A binder for this site on the PadR N-terminal domain-containing transcription regulator from Alphaproteobacteria has to cover tyrosine rings, prolines and bare glycines while also accommodating the charged groups around them. Those charges are mostly lysines and arginines, with a glutamate beside the uncharged surface. The binder here is an 89-residue helical miniprotein. Every structure and outcome below comes from calculation, and no affinity has been measured.

Target sequence: MEPNLVQFKKGVLELCVLALLSRTDSYGYDIASRLSDAIDMGEGTIYPLMRRMQKDGLVSTYFVESSSGPPRKYYTLTETGRRSLEAQRTAWVTFTQAVSTILAPVAKGDTPPHAKDRTGTRNAAATTTDTTGHSPLTVQKPFRNTQP

Starting binder: QSLPEVEEALEELYENAGKLDKEEIIKKIAKIFFAFAKEHGLSESEKDRAYSELERFIDEYEESDDDDIKKSTSILVEKFKELIERVLQ

Modelled complex:
Amino acid sequence: MEPNLVQFKKGVLELCVLALLSRTDSYGYDIASRLSDAIDMGEGTIYPLMRRMQKDGLVSTYFVESSSGPPRKYYTLTETGRRSLEAQRTAWVTFTQAVSTILAPVAKGDTPPHAKDRTGTRNAAATTTDTTGHSPLTVQKPFRNTQP
Amino acid sequence: QSLPEVEEALEELYENAGKLDKEEIIKKIAKIFFAFAKEHGLSESEKDRAYSELERFIDEYEESDDDDIKKSTSILVEKFKELIERVLQ
């Protein structure tokens, strides 16, 4: 796993656990397995996180009896945890949209047509005349080409 | 991890216990368990049962007195070894 990816994953682990528990109560191995499967995060990192989330009041626990072994500890989302999920999900969406905008490559087709081809037509509609029959078909200026 | 590799990892963990906090020790114990389970091809039901016992041992360890982490870690390591031995039987 890339070291930079590990840092990104650590920043969203609580959000991921909140989301999993919002769908159904679950136990530690199930949570750890789901996170390992979904984002390839080491299962051992979940235990300190669950303890912290319980101390922060985001989750609570209860035991379910088992006929074949010790009782199983389940985690359930508290009302505080549900509010935190909504806040964190909104913050994550806003943050990732902003980052994605900054990281977006410059689109090839957005370059200025300072000497751009004019193919759009189209006989369609576009294009340009330049080479040939464009425009009215189209054009005008086209568009852009404008082209189109 | 093979059983001798598990025992070596546990020994190293205990020797360093005075330099680690409980969260770090718990994280390492869990990593050793999952590596062992993968190496020995445990079924999902076998992993689930063993994990439930490990979680109980971790809960007891977390609740132990912070002033004697080496003693508490020794108890956790011993219970973990016993769990691994049962799984291999």

The binder meets the target through its second and third helices. Each mutant is built on the best design so far, the incumbent, and compared with it.

The first mutant combines p.Lys47Glu, p.Tyr51Asn and p.Asp59Gln in helix 3. Binder Lys47 rests on target Tyr29, binder Tyr51 covers target Gly28, Tyr29 and Tyr47, and binder Asp59 forms salt bridges with target Arg51 and Lys73. Predicted affinity decreases. The model cannot place this binder reliably, so the cost cannot be divided among the reversed charge, the missing ring and the neutralized carboxylate.

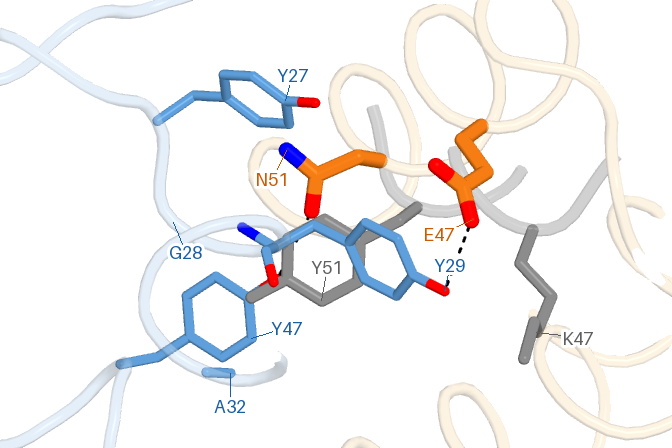
The p.Tyr51Asn and p.Lys47Glu substitutions near target Gly28, Tyr29 and Tyr47, with old side chains gray, new ones orange and target residues blue. In every panel, a dashed line is a polar contact in that particular model; the text goes by what most predictions agree on, which may be fewer bonds.

Mutant 2 carries p.Phe34Met, p.Tyr51Gln and p.Glu62Arg. Besides Tyr51, it replaces a binder phenylalanine lying against target Tyr29 and Glu43, and a glutamate paired with target Lys55. The calculation disfavors it. No dependable complex emerges, though losing two rings and bringing an arginine toward a lysine are both plausible costs.

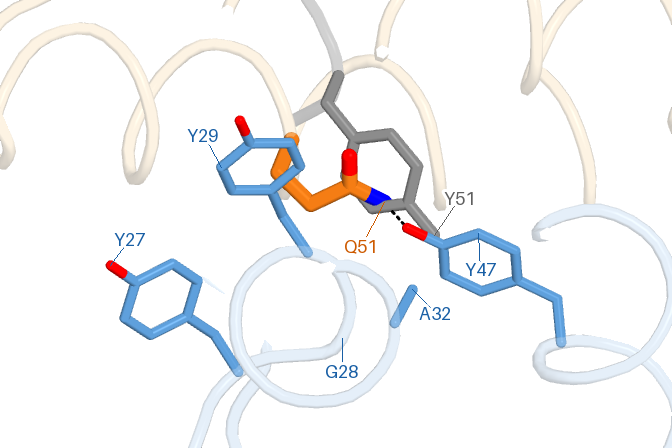
The p.Tyr51Gln substitution with target Tyr27, Gly28, Tyr29, Ala32 and Tyr47.

In mutant 3, p.Tyr51Arg comes with p.Glu44Met and p.Glu55Ala. Binder Glu44 only grazes target Tyr29, and binder Glu55 lightly touches target Gly28, Tyr47, Lys73 and Tyr75. Predicted binding is reduced, and the starting design remains the incumbent. The pose is again uncertain. Polar replacements for binder Tyr51 may suit this patch poorly, but none has been tested alone.

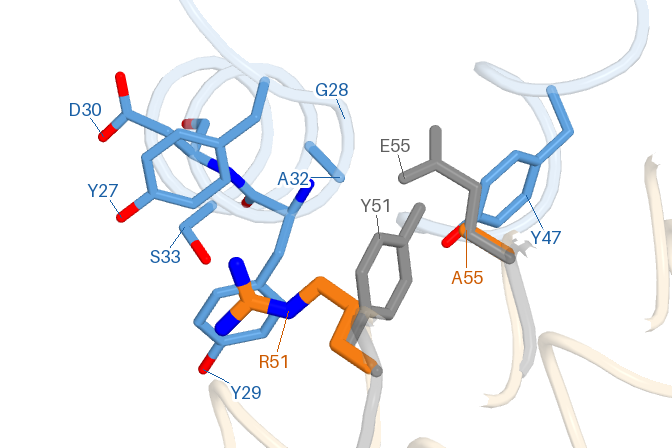
The p.Tyr51Arg and p.Glu55Ala substitutions laid onto the earlier pose, near target Gly28, Tyr29 and Tyr47.

Mutant 4 is p.Ser52Asn alone, at a helix 3 serine that scarcely reaches target Arg72. Predicted affinity increases, and this mutant becomes the incumbent. The asparagine hydrogen-bonds to the backbone of target Pro71, and binder Glu62 gains contact with target Arg51. Proline has no backbone NH but does offer a carbonyl, which the amide probably reaches more easily than the shorter serine.

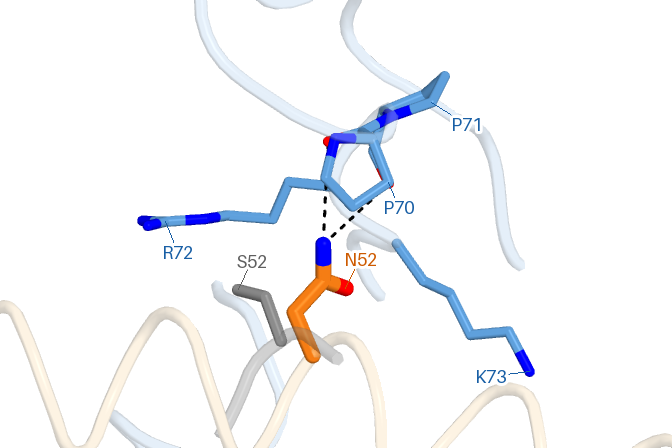
The p.Ser52Asn substitution beside target Pro70, Pro71, Arg72 and Lys73.

Mutant 5, p.Asn52Gln, lengthens the amide bonded to target Pro71 by one methylene. Predicted binding is reduced. The glutamine merely brushes target Arg72, and both the backbone bond and the contact between binder Glu62 and target Arg51 disappear. Since the functional group is the same, reach and geometry seem to be what matter.

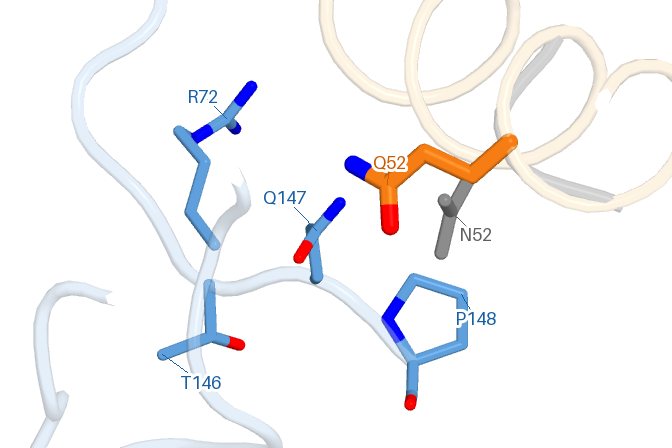
The p.Asn52Gln substitution with target Arg72, Thr146, Gln147 and Pro148, the old binder laid onto the new pose.

Mutant 6 pairs p.Ala30Arg with p.Asp59Asn. In the incumbent, binder Ala30 in helix 2 sits against target Gly44, while binder Asp59 hydrogen-bonds to target Tyr47 and bridges to Lys73. Predicted affinity decreases sharply. There is no trustworthy pose to inspect, but a long cation may fit badly against the glycine, and asparagine cannot keep a salt bridge.

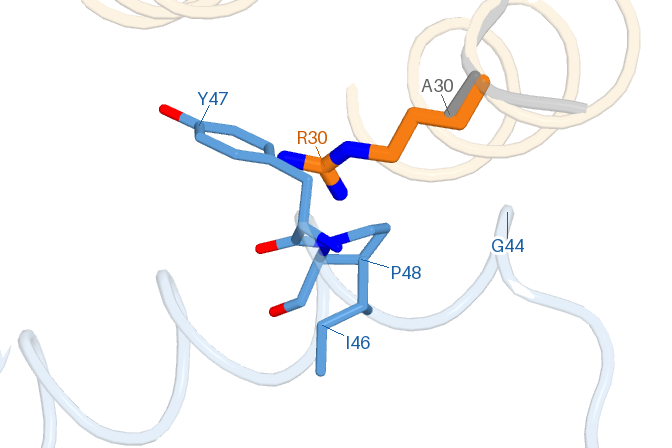
The p.Ala30Arg substitution laid onto the earlier pose, with target Gly44, Ile46, Tyr47 and Pro48.

Mutant 7 makes p.Lys31His, at a helix 2 lysine in marginal contact with target Gly44. Predicted binding is essentially unchanged, and the substitution is not kept. The histidine lies against target Gly44 and Thr45, and binder Ile58 picks up target Arg51. The contacts do not explain why this extra packing brings no benefit.

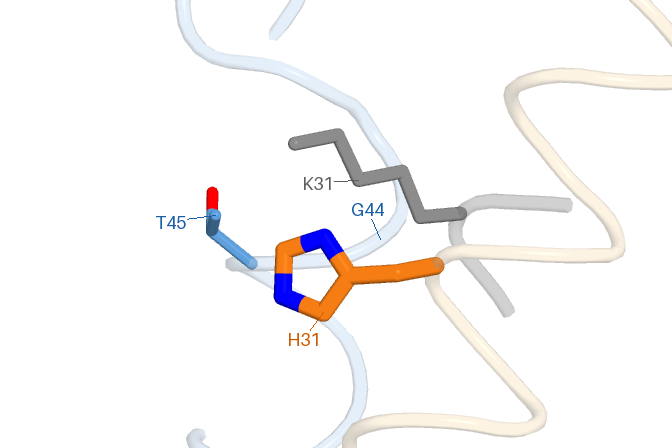
The p.Lys31His substitution next to target Gly44 and Thr45.

Mutant 8, p.Glu55Ile, replaces a helix 3 glutamate that now packs against target Tyr47 and Lys73 and hydrogen-bonds to Tyr75. This change is disfavored by the calculation. Isoleucine keeps only the contact with target Tyr47. The position appears to need both parts of glutamate: methylenes for packing and a carboxylate to accept a bond from the tyrosine hydroxyl.

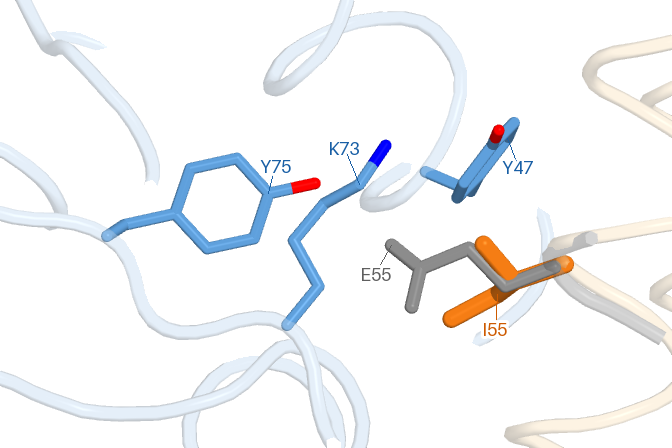
The p.Glu55Ile substitution with target Tyr47, Lys73 and Tyr75.

Mutant 9 brings together p.Lys47Phe and p.Arg56His. The binder's lysine leans on target Tyr29, and its arginine hydrogen-bonds to the backbone of target Pro71. Predicted affinity decreases. Phenylalanine still meets target Tyr29, but histidine finds no stable partner. Helix 2 gains packing, and binder Glu44 trades its bond to target Tyr29 for a bridge to Arg72. Binder Tyr51 loses target Tyr29, and binder Asp59 loses its bridge to target Lys73. These losses may outweigh the gains, though neither substitution is isolated.

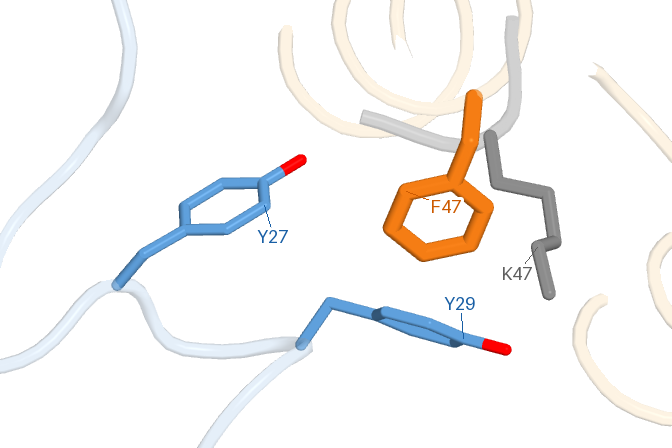
The p.Lys47Phe substitution near target Tyr27 and Tyr29, the old binder laid onto the new pose.

Mutant 10 consists of p.Ala30Gly, p.Asp48Glu and p.Glu55Lys. Binder Ala30 touches target Gly44, binder Asp48 lies on target Tyr29 and pairs with Arg72, and binder Glu55 holds target Tyr47, Lys73 and Tyr75. Predicted binding is greatly reduced. The model settles on no reliable arrangement. A lysine facing target Lys73 is one suspect, and glycine may also remove packing and loosen helix 2.

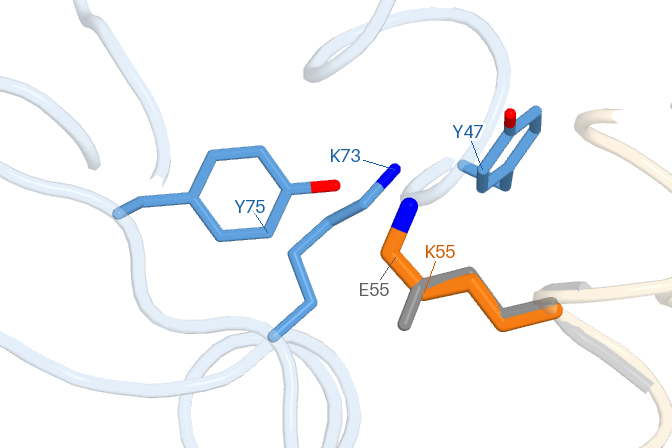
The p.Glu55Lys substitution laid onto the earlier pose, with target Tyr47, Lys73 and Tyr75.

Mutant 11 makes p.Glu53Ala and p.Ile58Leu in helix 3, where the glutamate skims target Pro70 and the isoleucine packs against target Tyr47. Predicted affinity increases markedly, and both substitutions pass into the new incumbent. The alanine has no steady partner. The leucine keeps the packing, and binder residues 58 and 59 both make backbone hydrogen bonds with target Tyr47, although binder Glu62 loses a bridge to target Arg51. Both new residues are good helix formers and may help helix 3 seat itself, but their contributions cannot be separated.

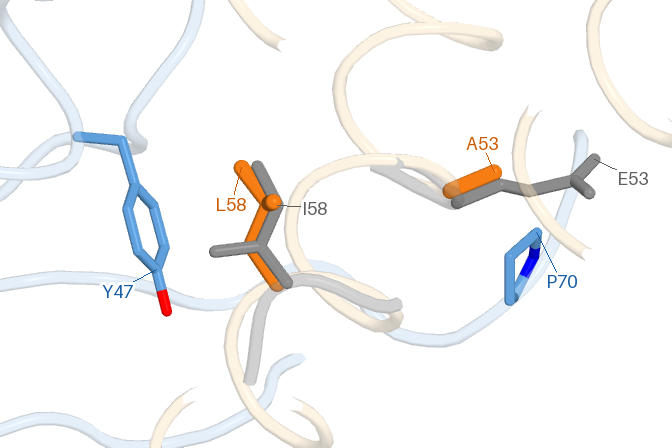
The p.Ile58Leu and p.Glu53Ala substitutions with target Tyr47 and Pro70.

Mutant 12 joins p.Lys47Glu to p.Asn52Thr. Binder Lys47 still rests on target Tyr29, and binder Asn52 now bonds to the backbone of target Pro70. The calculation strongly disfavors the pair. The glutamate keeps the tyrosine contact but lies close to the like charge of target Glu43, while the threonine has no lasting contact. The binder shifts, and helix 2 exchanges several packing partners. Repulsion and the lost backbone bond probably both contribute.

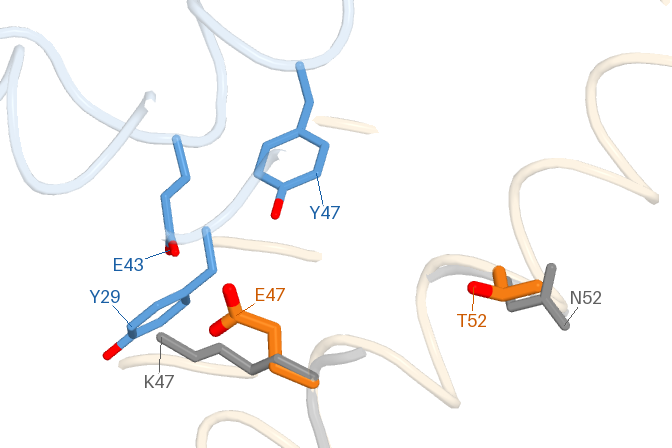
The p.Lys47Glu and p.Asn52Thr substitutions with target Tyr29, Glu43 and Tyr47, the old binder laid onto the new pose.

Mutant 13 has p.Ala30Ile, p.Asp48Glu and p.Tyr51Ala. Beforehand, binder Ala30 meets target Gly44, binder Asp48 engages target Tyr29 and Arg72, and binder Tyr51 covers target Gly28 and Tyr29. Predicted binding is improved, so all three are carried forward. The isoleucine spans target Gly44, Tyr47 and Pro48, the glutamate preserves the aspartate's contacts, and the alanine only brushes the two target tyrosines. Binder Phe34 gains target Tyr47, binder Lys47 bridges to target Glu43, and binder Arg49 reaches target Pro70. Binder Ile26 loses its packing, and binder Arg56 and Leu58 lose their backbone bonds. Added nonpolar bulk on helix 2 may complement the smaller residue on helix 3. Whichever substitution is responsible, the binder's Tyr51 ring is dispensable in this setting.

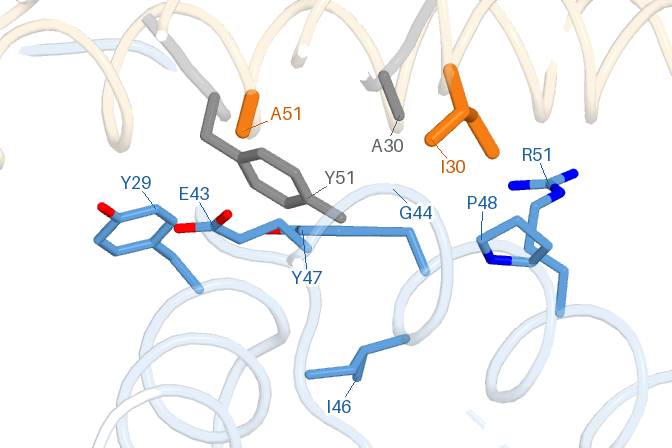
The p.Ala30Ile and p.Tyr51Ala substitutions near target Tyr29, Gly44, Tyr47 and Pro48.

Mutant 14 is p.Ala37Lys, at a helix 2 position with no consistent target contact. Predicted affinity decreases. The new lysine bridges to target Glu43, but binder Lys47 loses its own bridge to that residue. Despite added packing on target Tyr27 and Tyr29, the likely effect is two lysines competing for one carboxylate.

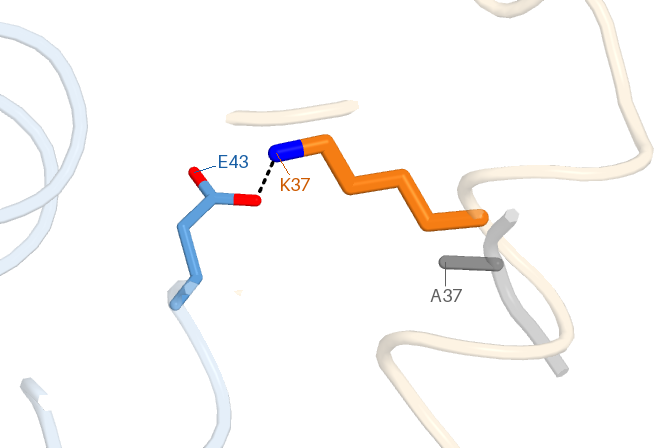
The p.Ala37Lys substitution beside target Glu43.

Mutant 15 repeats p.Ala37Lys with p.Glu78Asp and p.Lys81Leu in helix 4. None of the three old residues holds a steady contact with the target. Again predicted binding is reduced. The helix 4 residues remain out of contact, binder Leu58 gains target Arg51, and binder Lys37 once more takes target Glu43 from binder Lys47, consistent with the same competition.

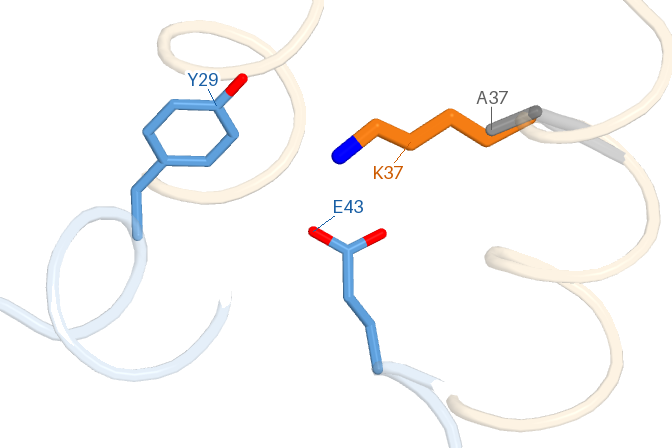
The p.Ala37Lys substitution with target Tyr29 and Glu43.

Mutant 16 combines p.Glu23Tyr, p.Ala53Trp and p.Leu58Gln. In this incumbent, binder Glu23 pairs with target Arg52, binder Ala53 packs on target Pro70, and binder Leu58 lightly touches target Arg51. Predicted affinity decreases substantially. The tyrosine finds no stable partner, while tryptophan meets target Pro70 and glutamine meets target Arg51. The pose moves, pulling binder Lys27 off target Pro48 and binder Ile30 off target Gly44 and Tyr47. Losing the salt bridge may release helix 2, or the bulky tryptophan may tilt the binder.

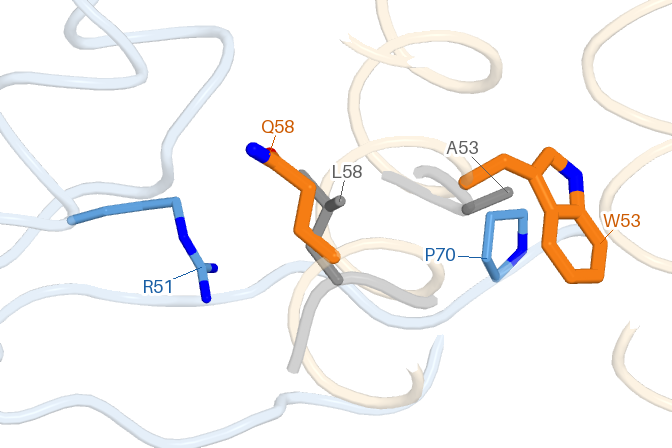
The p.Leu58Gln and p.Ala53Trp substitutions with target Arg51 and Pro70.

Mutant 17 carries p.Leu3Tyr, p.Ala37Lys and p.Lys47Thr. Binder Leu3, in helix 1, and Ala37 have no regular target partners, whereas binder Lys47 touches target Tyr29 and bridges to Glu43. Predicted binding is about unchanged, and the incumbent stays. The new tyrosine makes no steady contact, the threonine keeps target Tyr29, binder Lys37 takes over the bridge, and binder Glu48 gains target Tyr27. This suggests that one lysine at either position can serve target Glu43, with no advantage in having both.

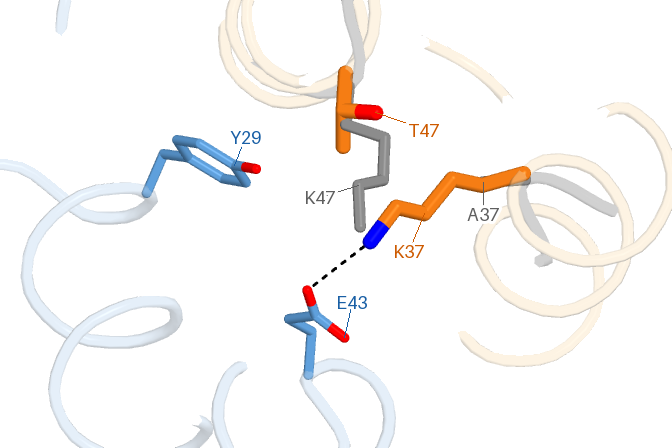
The p.Lys47Thr and p.Ala37Lys substitutions with target Tyr29 and Glu43.

The best design is therefore mutant 13, which differs from the start by p.Ala30Ile, p.Asp48Glu, p.Tyr51Ala, p.Ser52Asn, p.Glu53Ala and p.Ile58Leu. Its predicted binding is greatly improved over the start, and its interface is modelled with confidence.

Final binder: QSLPEVEEALEELYENAGKLDKEEIIKKIIKIFFAFAKEHGLSESEKERAANALERFLDEYEESDDDDIKKSTSILVEKFKELIERVLQ

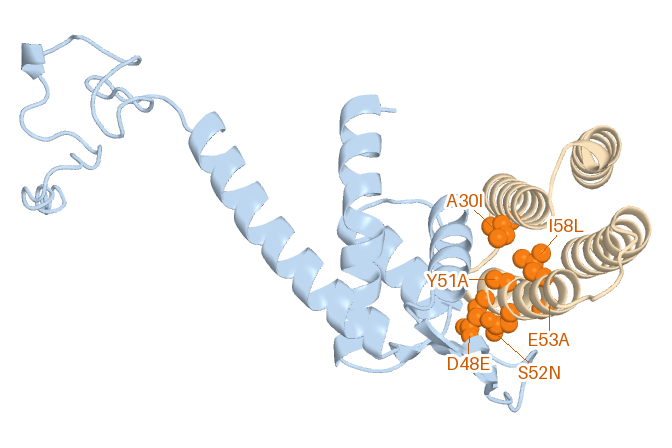
The whole final complex, with the target pale blue, the binder pale orange and side chains that differ from the start as orange spheres.

The predictions favor nonpolar cover for target Gly44, Tyr47 and Pro48, supplied by binder Ile30 and Phe34, with binder Lys27 alongside the proline. At the target's Pro70 to Arg72 loop, they prefer asparagine at binder position 52 over serine or glutamine. Alanine at binder position 53 with leucine at 58 is favored as a pair, and alanine at 51 is supported only together with Ile30 and Glu48.

Around that core, the favored design answers the target's basic residues with acids: binder Glu23 for target Arg52, binder Glu48 for target Arg72, binder Asp59 for target Arg51 and Lys73, and binder Glu62 for target Arg51. Binder Glu55, bonded to target Tyr75, is the acid with the most direct support. Target Tyr29 takes a hydrogen bond from binder Glu44 and packing from binder Lys47 and Glu48, while target Glu43 appears to want a single lysine.

The calculations argue against a second lysine competing for target Glu43, and against isoleucine or glutamine in place of binder Glu55 and Asn52, respectively. On the weaker evidence of combined substitutions, they also discourage an acid at binder position 47, arginine or glycine at 30, polar replacements at 51, tryptophan at 53, and removal or reversal of the charges that face the target's lysines and arginines.